Q: The target is an endonuclease from Sulfuricurvum, or possibly one domain of it. The site combines a helix with strands and loops, mixing charged and polar groups with hydrophobic side chains. How does a nanobody cover such a surface and make up for the hydrogen bonds to water that it displaces?

The target sequence is: MKSSEKAYTLYILKCSDDTYYTGIAVDIEKRLNEHNTSEKGAKYTRSRRPVILMYSETCTDKSTALKRELAIKRMKRAQKEALWTCG

The starting nanobody is: EVQLVESGGGVVQPGGSLRLSCAASGFTISDYWMYWYRQAAGIERELIASINRDGEQSYVDSVKGRFTISRDNSENTMYLQMNSLRAEDTGLYYCAARRIFSRGGFVTYWGQGTLVTVSS

Predicted starting complex, target first:
Amino acid sequence: MKSSEKAYTLYILKCSDDTYYTGIAVDIEKRLNEHNTSEKGAKYTRSRRPVILMYSETCTDKSTALKRELAIKRMKRAQKEALWTCG
Amino acid sequence: EVQLVESGGGVVQPGGSLRLSCAASGFTISDYWMYWYRQAAGIERELIASINRDGEQSYVDSVKGRFTISRDNSENTMYLQMNSLRAEDTGLYYCAARRIFSRGGFVTYWGQGTLVTVSS
Repeated sequence: MKSSEKAYTLYILKCSDDTYYTGIAVDIEKRLNEHNTSEKGAKYTRSRRPVILMYSETCTDKSTALKRELAIKRMKRAQKEALWTCG
Repeated sequence: EVQLVESGGGVVQPGGSLRLSCAASGFTISDYWMYWYRQAAGIERELIASINRDGEQSYVDSVKGRFTISRDNSENTMYLQMNSLRAEDTGLYYCAARRIFSRGGFVTYWGQGTLVTVSS
């Protein structure tokens, strides 16, 4: 029996209205393209294009990624920005 | 050495056109998403257009219909055609190249900028 667990990337986008969007994806480049150009992008980002990747981190499975996503969504703006400005 | 060099900026009257170029050296742009940013005095640098590896484009509303981003991978160069220029388009224009890795992470290279001034 093969494991169905896949590595997920947690990511943060900056939208054209200067707001942030947090999500998870198996293939971040494909997902970024959907956000930026495709009808399969999220409703939030479709009206706020272009979006740009600000931050990503790899999670070992979907459950870990979902927990991380929730944690990041609870962060204040400055806390999110610290994820990529502190290098 | 990796470089991005913007060119084509200048002074133009409202309603005029300019074509900016972003020439890359030290890497090939075919693996990269390409971006144009602009920065007006006293304002943070803003993303205005993007083009993915397949040539699919995206624009902020303020330039949509007036600006066209394009890429020529064989010449290792990206372009921005700017039409119907307005005073508010005045600023320093930067190109950026970003490679996005499938497992997460990315690298970004920045150009030095080229100045566009729209004045009557």

A: Comparing mutations helps answer that. All structures and binding effects here are computed, and none of these nanobodies has been made or assayed. Each design is built on the best so far, the baseline, and judged against it. Numbering is sequential along each chain, with no antibody scheme, and residues belong to the binder unless marked as the target's.

Q: Y35, in the CDR1 loop, rests against target I52. What does Y35R do?

A: Predicted affinity decreases sharply, and no reliable binding pose emerges. A flat aromatic ring probably suits the hydrophobic isoleucine better than a flexible, charged side chain that is costly to take out of water.

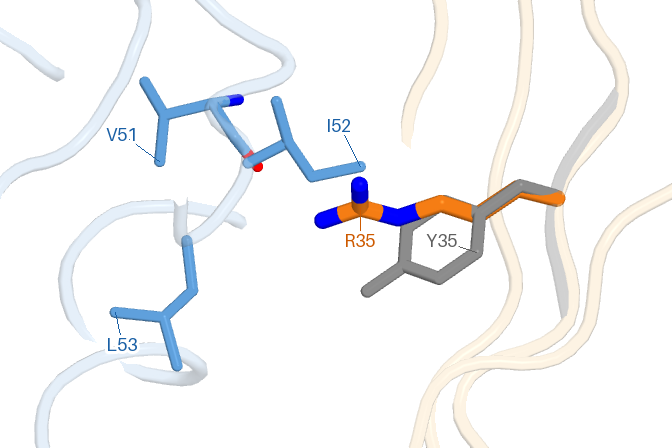
Y35R is overlaid on the baseline pose near target V51, I52 and L53, with the old side chain gray, the new one orange and target residues blue. Dashes in these pictures mark polar contacts in a single prediction; the text follows the consensus of the predictions, so the two can differ.

Q: R53 in CDR2 forms a salt bridge with E29 on the target's helix. How does R53L fare?

A: It comes out far behind in the prediction, with no dependable placement on the target. Leucine has no charge to offer the glutamate, so the missing salt bridge is the likely cause.

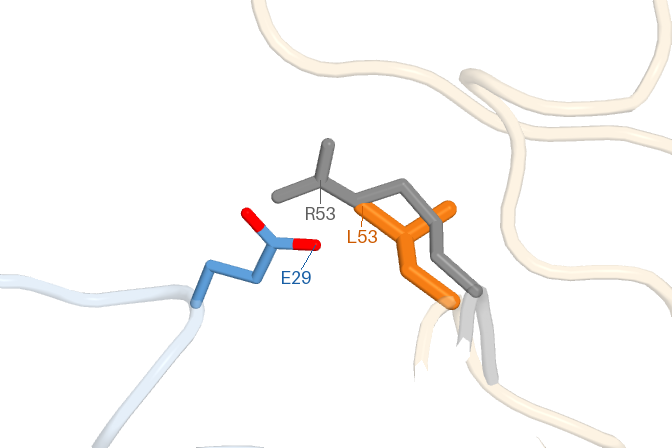
R53L is overlaid on the baseline pose beside target E29.

Q: What about Y35I+R103S? Y35 touches target I52, and the backbone of R103 in CDR3 hydrogen-bonds to target T58.

A: The calculation strongly disfavors the pair and leaves the complex uncertain. Isoleucine may cover less surface than the ring does, but either mutation could be responsible.

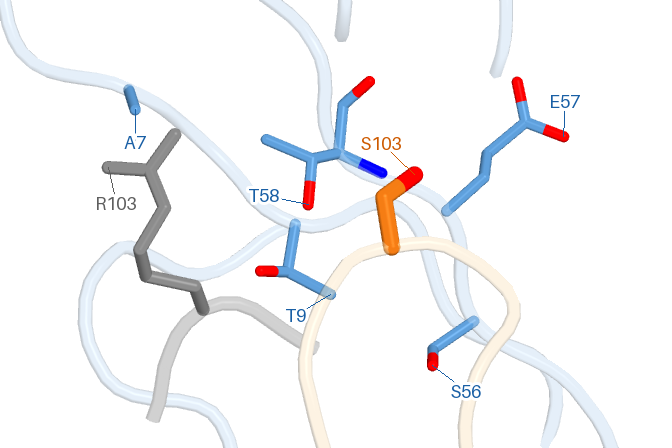
R103S is overlaid on the baseline pose near target A7, T9 and S56 through T58.

Q: E56 in CDR2 lies against target T37. What happens with E56D?

A: It is predicted to be very harmful, and no trustworthy pose remains. Aspartate keeps the charge but is one methylene shorter, which suggests that the placement of the carboxylate beside the helix matters.

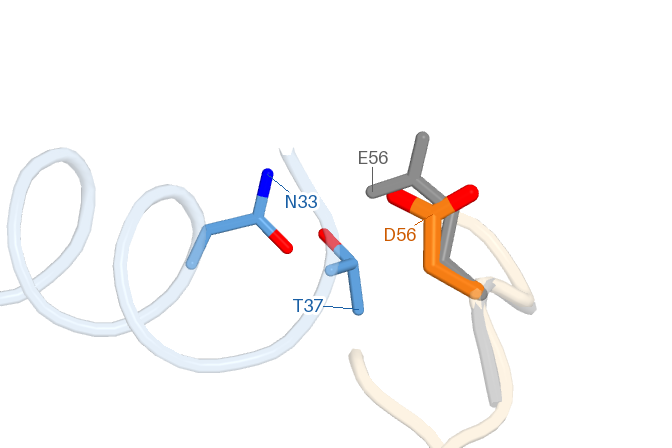
E56D is overlaid on the baseline pose near target N33 and T37.

Q: And R103Y alone, where the backbone bonds to target T58?

A: Predicted affinity falls steeply, and the binder's position is unresolved. Tyrosine could make the same backbone bond in principle, so the contacts do not explain the loss.

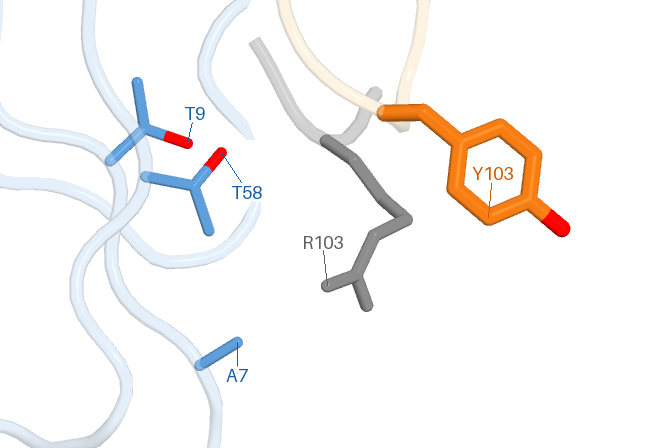
R103Y is overlaid on the baseline pose near target A7, T9 and T58.

Q: Q57 in CDR2 has no consistent contact with the target. What does Q57T do?

A: It is predicted to be helpful and joins the baseline. The threonine only grazes target T37, too little to explain the gain. Its branched side chain favors an extended backbone, so it may steady this part of CDR2.

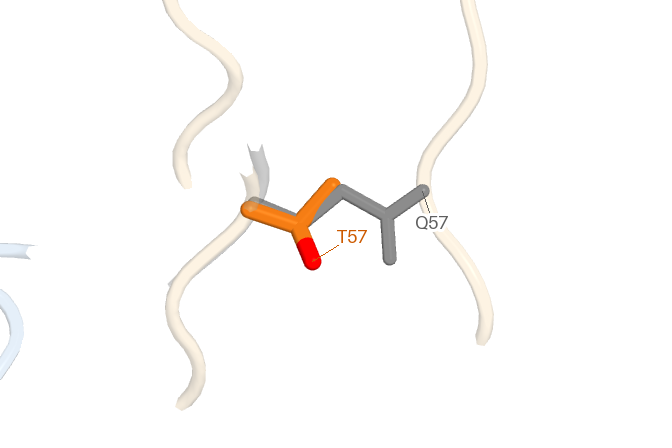
Q57T is shown with no target residue close enough to be drawn.

Q: In this baseline, the R103 backbone hydrogen-bonds to target T9 and T58. How does R103D compare?

A: This design is strongly disfavored by the calculation, which finds no convincing complex. Reversing the charge might alter how CDR3 sits, though backbone contacts alone give no clear reason.

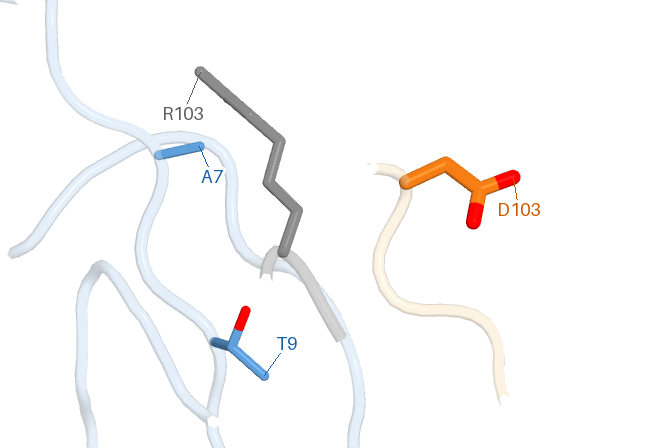
R103D is overlaid on the baseline pose near target A7 and T9.

Q: What about R53N, at the salt bridge to target E29?

A: Predicted affinity decreases greatly, with no reliable pose. Asparagine is polar but short and neutral. Taken with leucine, it suggests that the glutamate needs a partner with reach and positive charge.

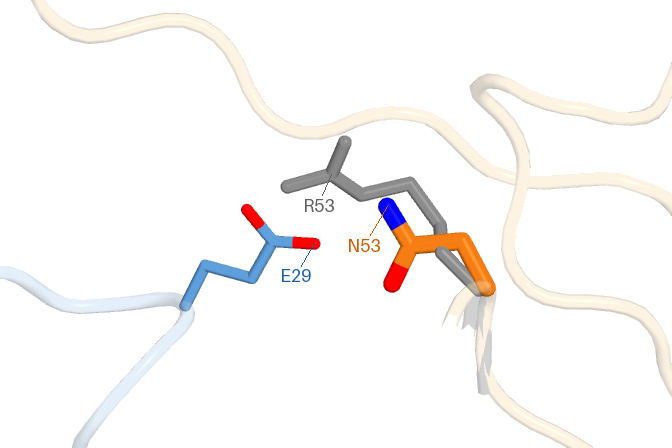
R53N is overlaid on the baseline pose beside target E29.

Q: G105 in CDR3 hydrogen-bonds through its backbone to target S56. What follows from G105R?

A: The design comes out ahead in the prediction, so G105R is carried forward with Q57T. The arginine merely brushes target S56, and the G104 backbone takes over the hydrogen bond. Meanwhile, I100 loses its contact with target E29, and R103 its backbone bond to target T58. The benefit may come from a resettled loop, since the new side chain does little directly.

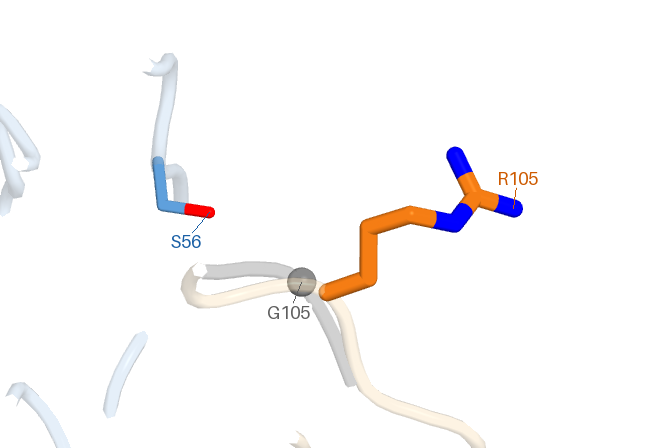
G105R is shown beside target S56.

Q: F106 in CDR3 sits against target L53 and M54. How is F106Y judged?

A: It is predicted to be very harmful, leaving no dependable pose. Tyrosine adds only a hydroxyl, but beside these hydrophobic residues that group may be crowded, or buried without a hydrogen-bond partner.

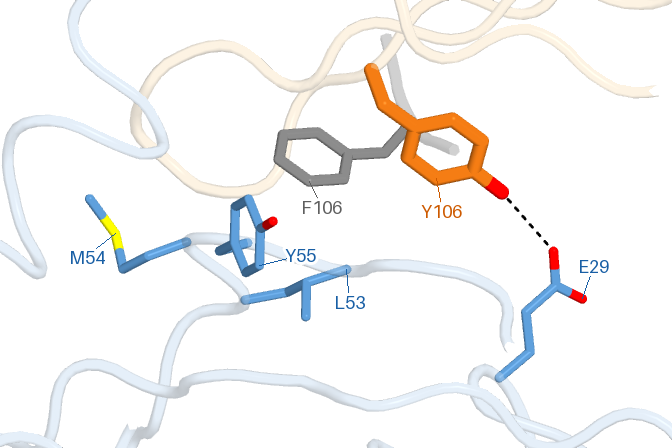
F106Y is shown with target E29, L53, M54 and Y55.

Q: S58 in CDR2 bonds to the backbone of target N36 and touches target P50, while R103 now leans on target T58. What does S58I+R103N give?

A: The pair falls far behind in the prediction, and its placement is uncertain. Isoleucine lacks serine's hydrogen-bonding hydroxyl, a plausible cost, but its effect cannot be separated from that of R103N.

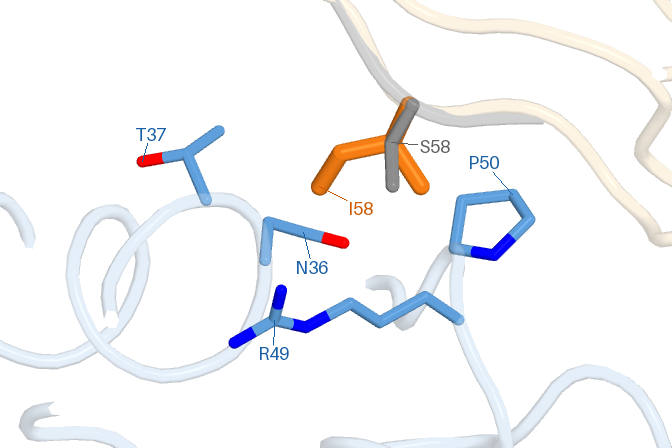
S58I is overlaid on the baseline pose near target N36, T37, R49 and P50.

Q: R53 still pairs with target E29. How does R53L fare on the present baseline?

A: Again the calculation strongly disfavors it and yields no credible pose. Q57T and G105R apparently cannot make up for losing the salt bridge.

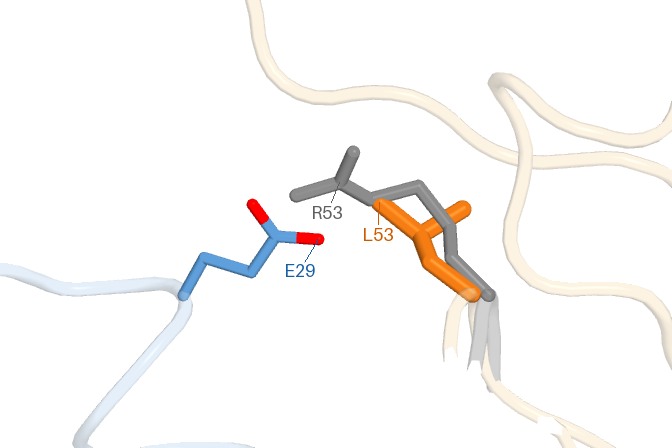
R53L is overlaid on the current baseline pose next to target E29.

Q: R98 in CDR3 touches target I52 and hydrogen-bonds to the backbone of target L53, and R103 rests on target T58. What about R98Q+R103D?

A: Predicted affinity increases, and both mutations enter the baseline. Q98 keeps the arginine's contacts and also packs against target L53, while the D103 backbone bonds to target T58. I100 gains contacts with target E29 and L53, and framework L47 with target V51. In exchange, E56 leaves target T37 and framework V60 leaves target P50.

A neutral amide may suit this hydrophobic strand better than a charged group while still supplying the hydrogen bond. Yet R98Q never appears alone, and G105R has arrived since the earlier R103D design, so neither mutation can take the credit. The effect of R103D seems to depend on the rest of the loop.

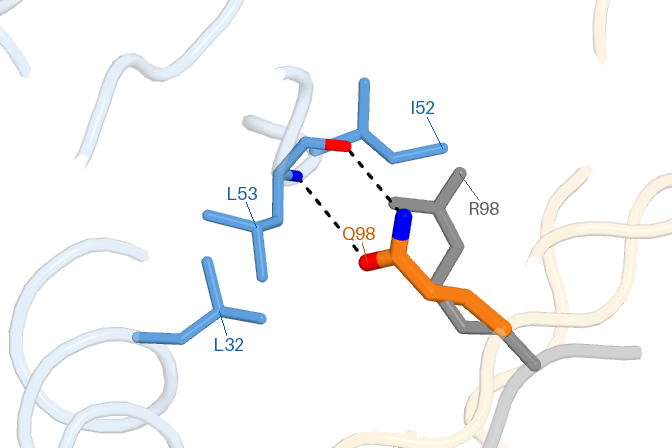
R98Q is shown with target L32, I52 and L53.

Q: S58 now nestles against target N36 and P50, still bonding to the former's backbone. What does S58R do?

A: It comes out behind in the prediction. Arginine bonds to the backbones of target N36 and T37 and lies against target R49 and P50, and E56 regains target T37. However, the new positive charge sits close to target R49, and repulsion may outweigh the added contacts.

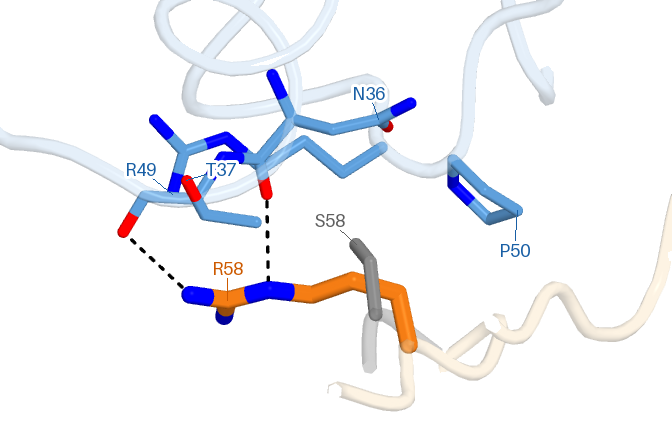
S58R is shown with target N36, T37, R49 and P50.

Q: Y59 in CDR2 only skims target R49 and P50. And Y59W?

A: It is predicted to be harmless but brings no gain, so Y59 stays. Tryptophan makes the same glancing contacts, suggesting that a larger ring finds little more to cover here.

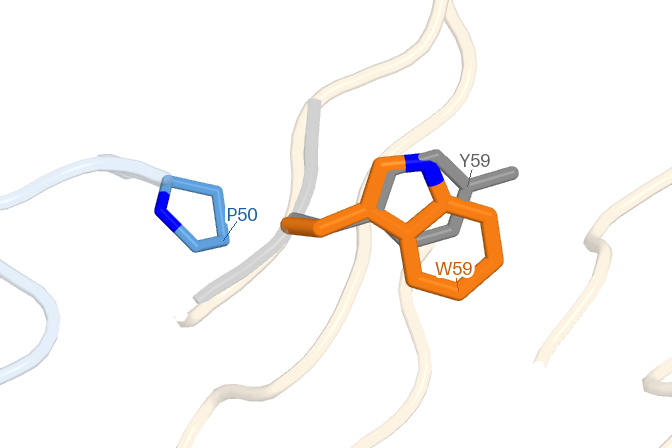
Y59W is shown beside target P50.

Q: Y35 still rests on target I52. How does Y35W compare?

A: Predicted affinity is about unchanged, and the baseline keeps tyrosine. Tryptophan spreads over target L32, P50, V51 and I52 and bonds to the backbone of target V51. Elsewhere, E44 meets target D18, L47 meets target S16 and W110 meets target I52. But S58 loses target P50 and Q98 loses target I52, so the larger ring may gain its contacts at its neighbors' expense.

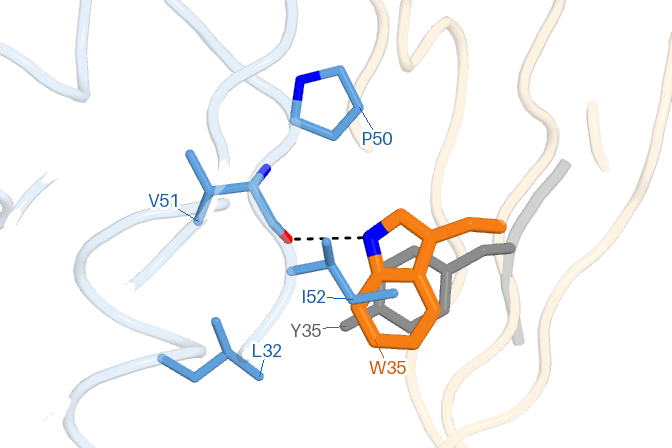
Y35W is shown with target L32, P50, V51 and I52.

Q: What about S58T, where serine bonds to the target N36 backbone and touches target N36 and P50?

A: The design comes out level in the prediction, and serine is retained. Threonine keeps the hydrogen bond and the target P50 contact, and trades packing against target N36 for target R49. A small side chain with a hydroxyl seems sufficient.

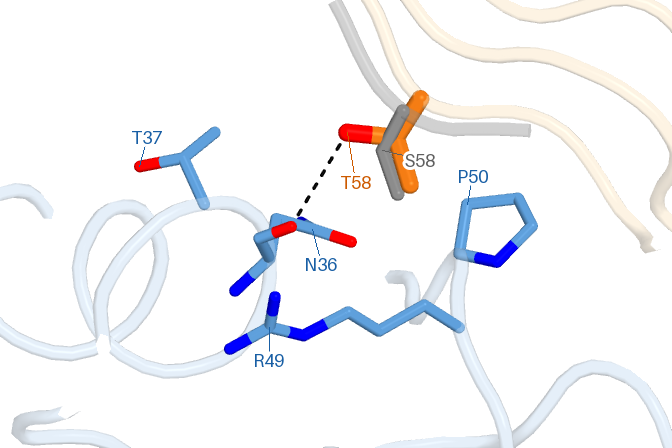
S58T is shown with target N36, T37, R49 and P50.

Q: E56 now hydrogen-bonds to target N33. What is the effect of E56S?

A: The calculation disfavors it. Serine touches target T37 but loses the bond to target N33, while I100 gains a contact with target L32. As with aspartate, a shorter side chain may lack the reach this position needs.

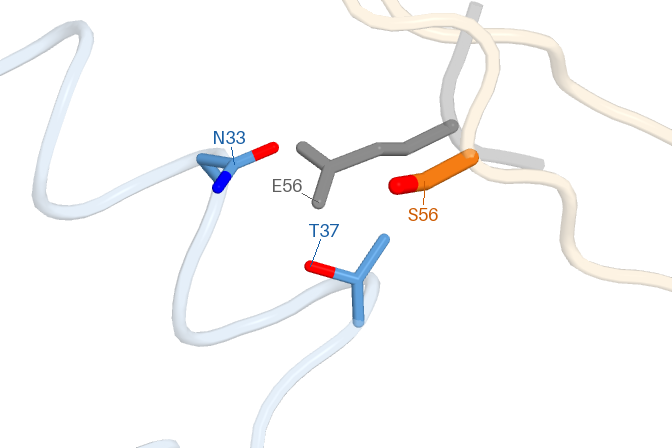
E56S is shown with target N33 and T37.

Q: Which design ranks best overall?

A: The one carrying Q57T+R98Q+R103D+G105R. It comes out far ahead of the start in the prediction, with a confidently modelled interface.

Its sequence is: EVQLVESGGGVVQPGGSLRLSCAASGFTISDYWMYWYRQAAGIERELIASINRDGETSYVDSVKGRFTISRDNSENTMYLQMNSLRAEDTGLYYCAAQRIFSDGRFVTYWGQGTLVTVSS

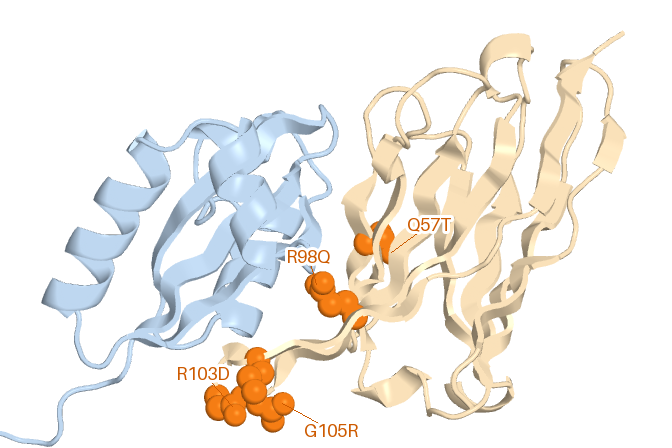
The final complex is shown with the target pale blue, the binder pale orange and the side chains that differ from the start as orange spheres.

Q: So what does this target want from a binder?

A: Along the helix, the predictions favor well-placed polar partners: a long, positive R53 for target E29, a full-length E56 for target N33, and serine or threonine at binder position 58 for the target N36 backbone. W33 and N52 also hydrogen-bond to this helix, though no mutation probes them.

On the hydrophobic strand, they favor tyrosine or tryptophan at binder position 35 over target I52, and the plain ring of F106 along target L53 through S56, with L47 and I100 adding packing. Q98 bonds to the target L53 backbone, and the backbones of D103 and G104 bond to target T58 and S56. T57 and R105 are favored despite little direct contact.

The predictions argue against removing the charge of R53, shortening E56, adding a hydroxyl to F106, or putting arginine at binder position 35 or 58. Replacing R103 is favored only as aspartate alongside Q98 and R105, so those CDR3 residues are best kept together.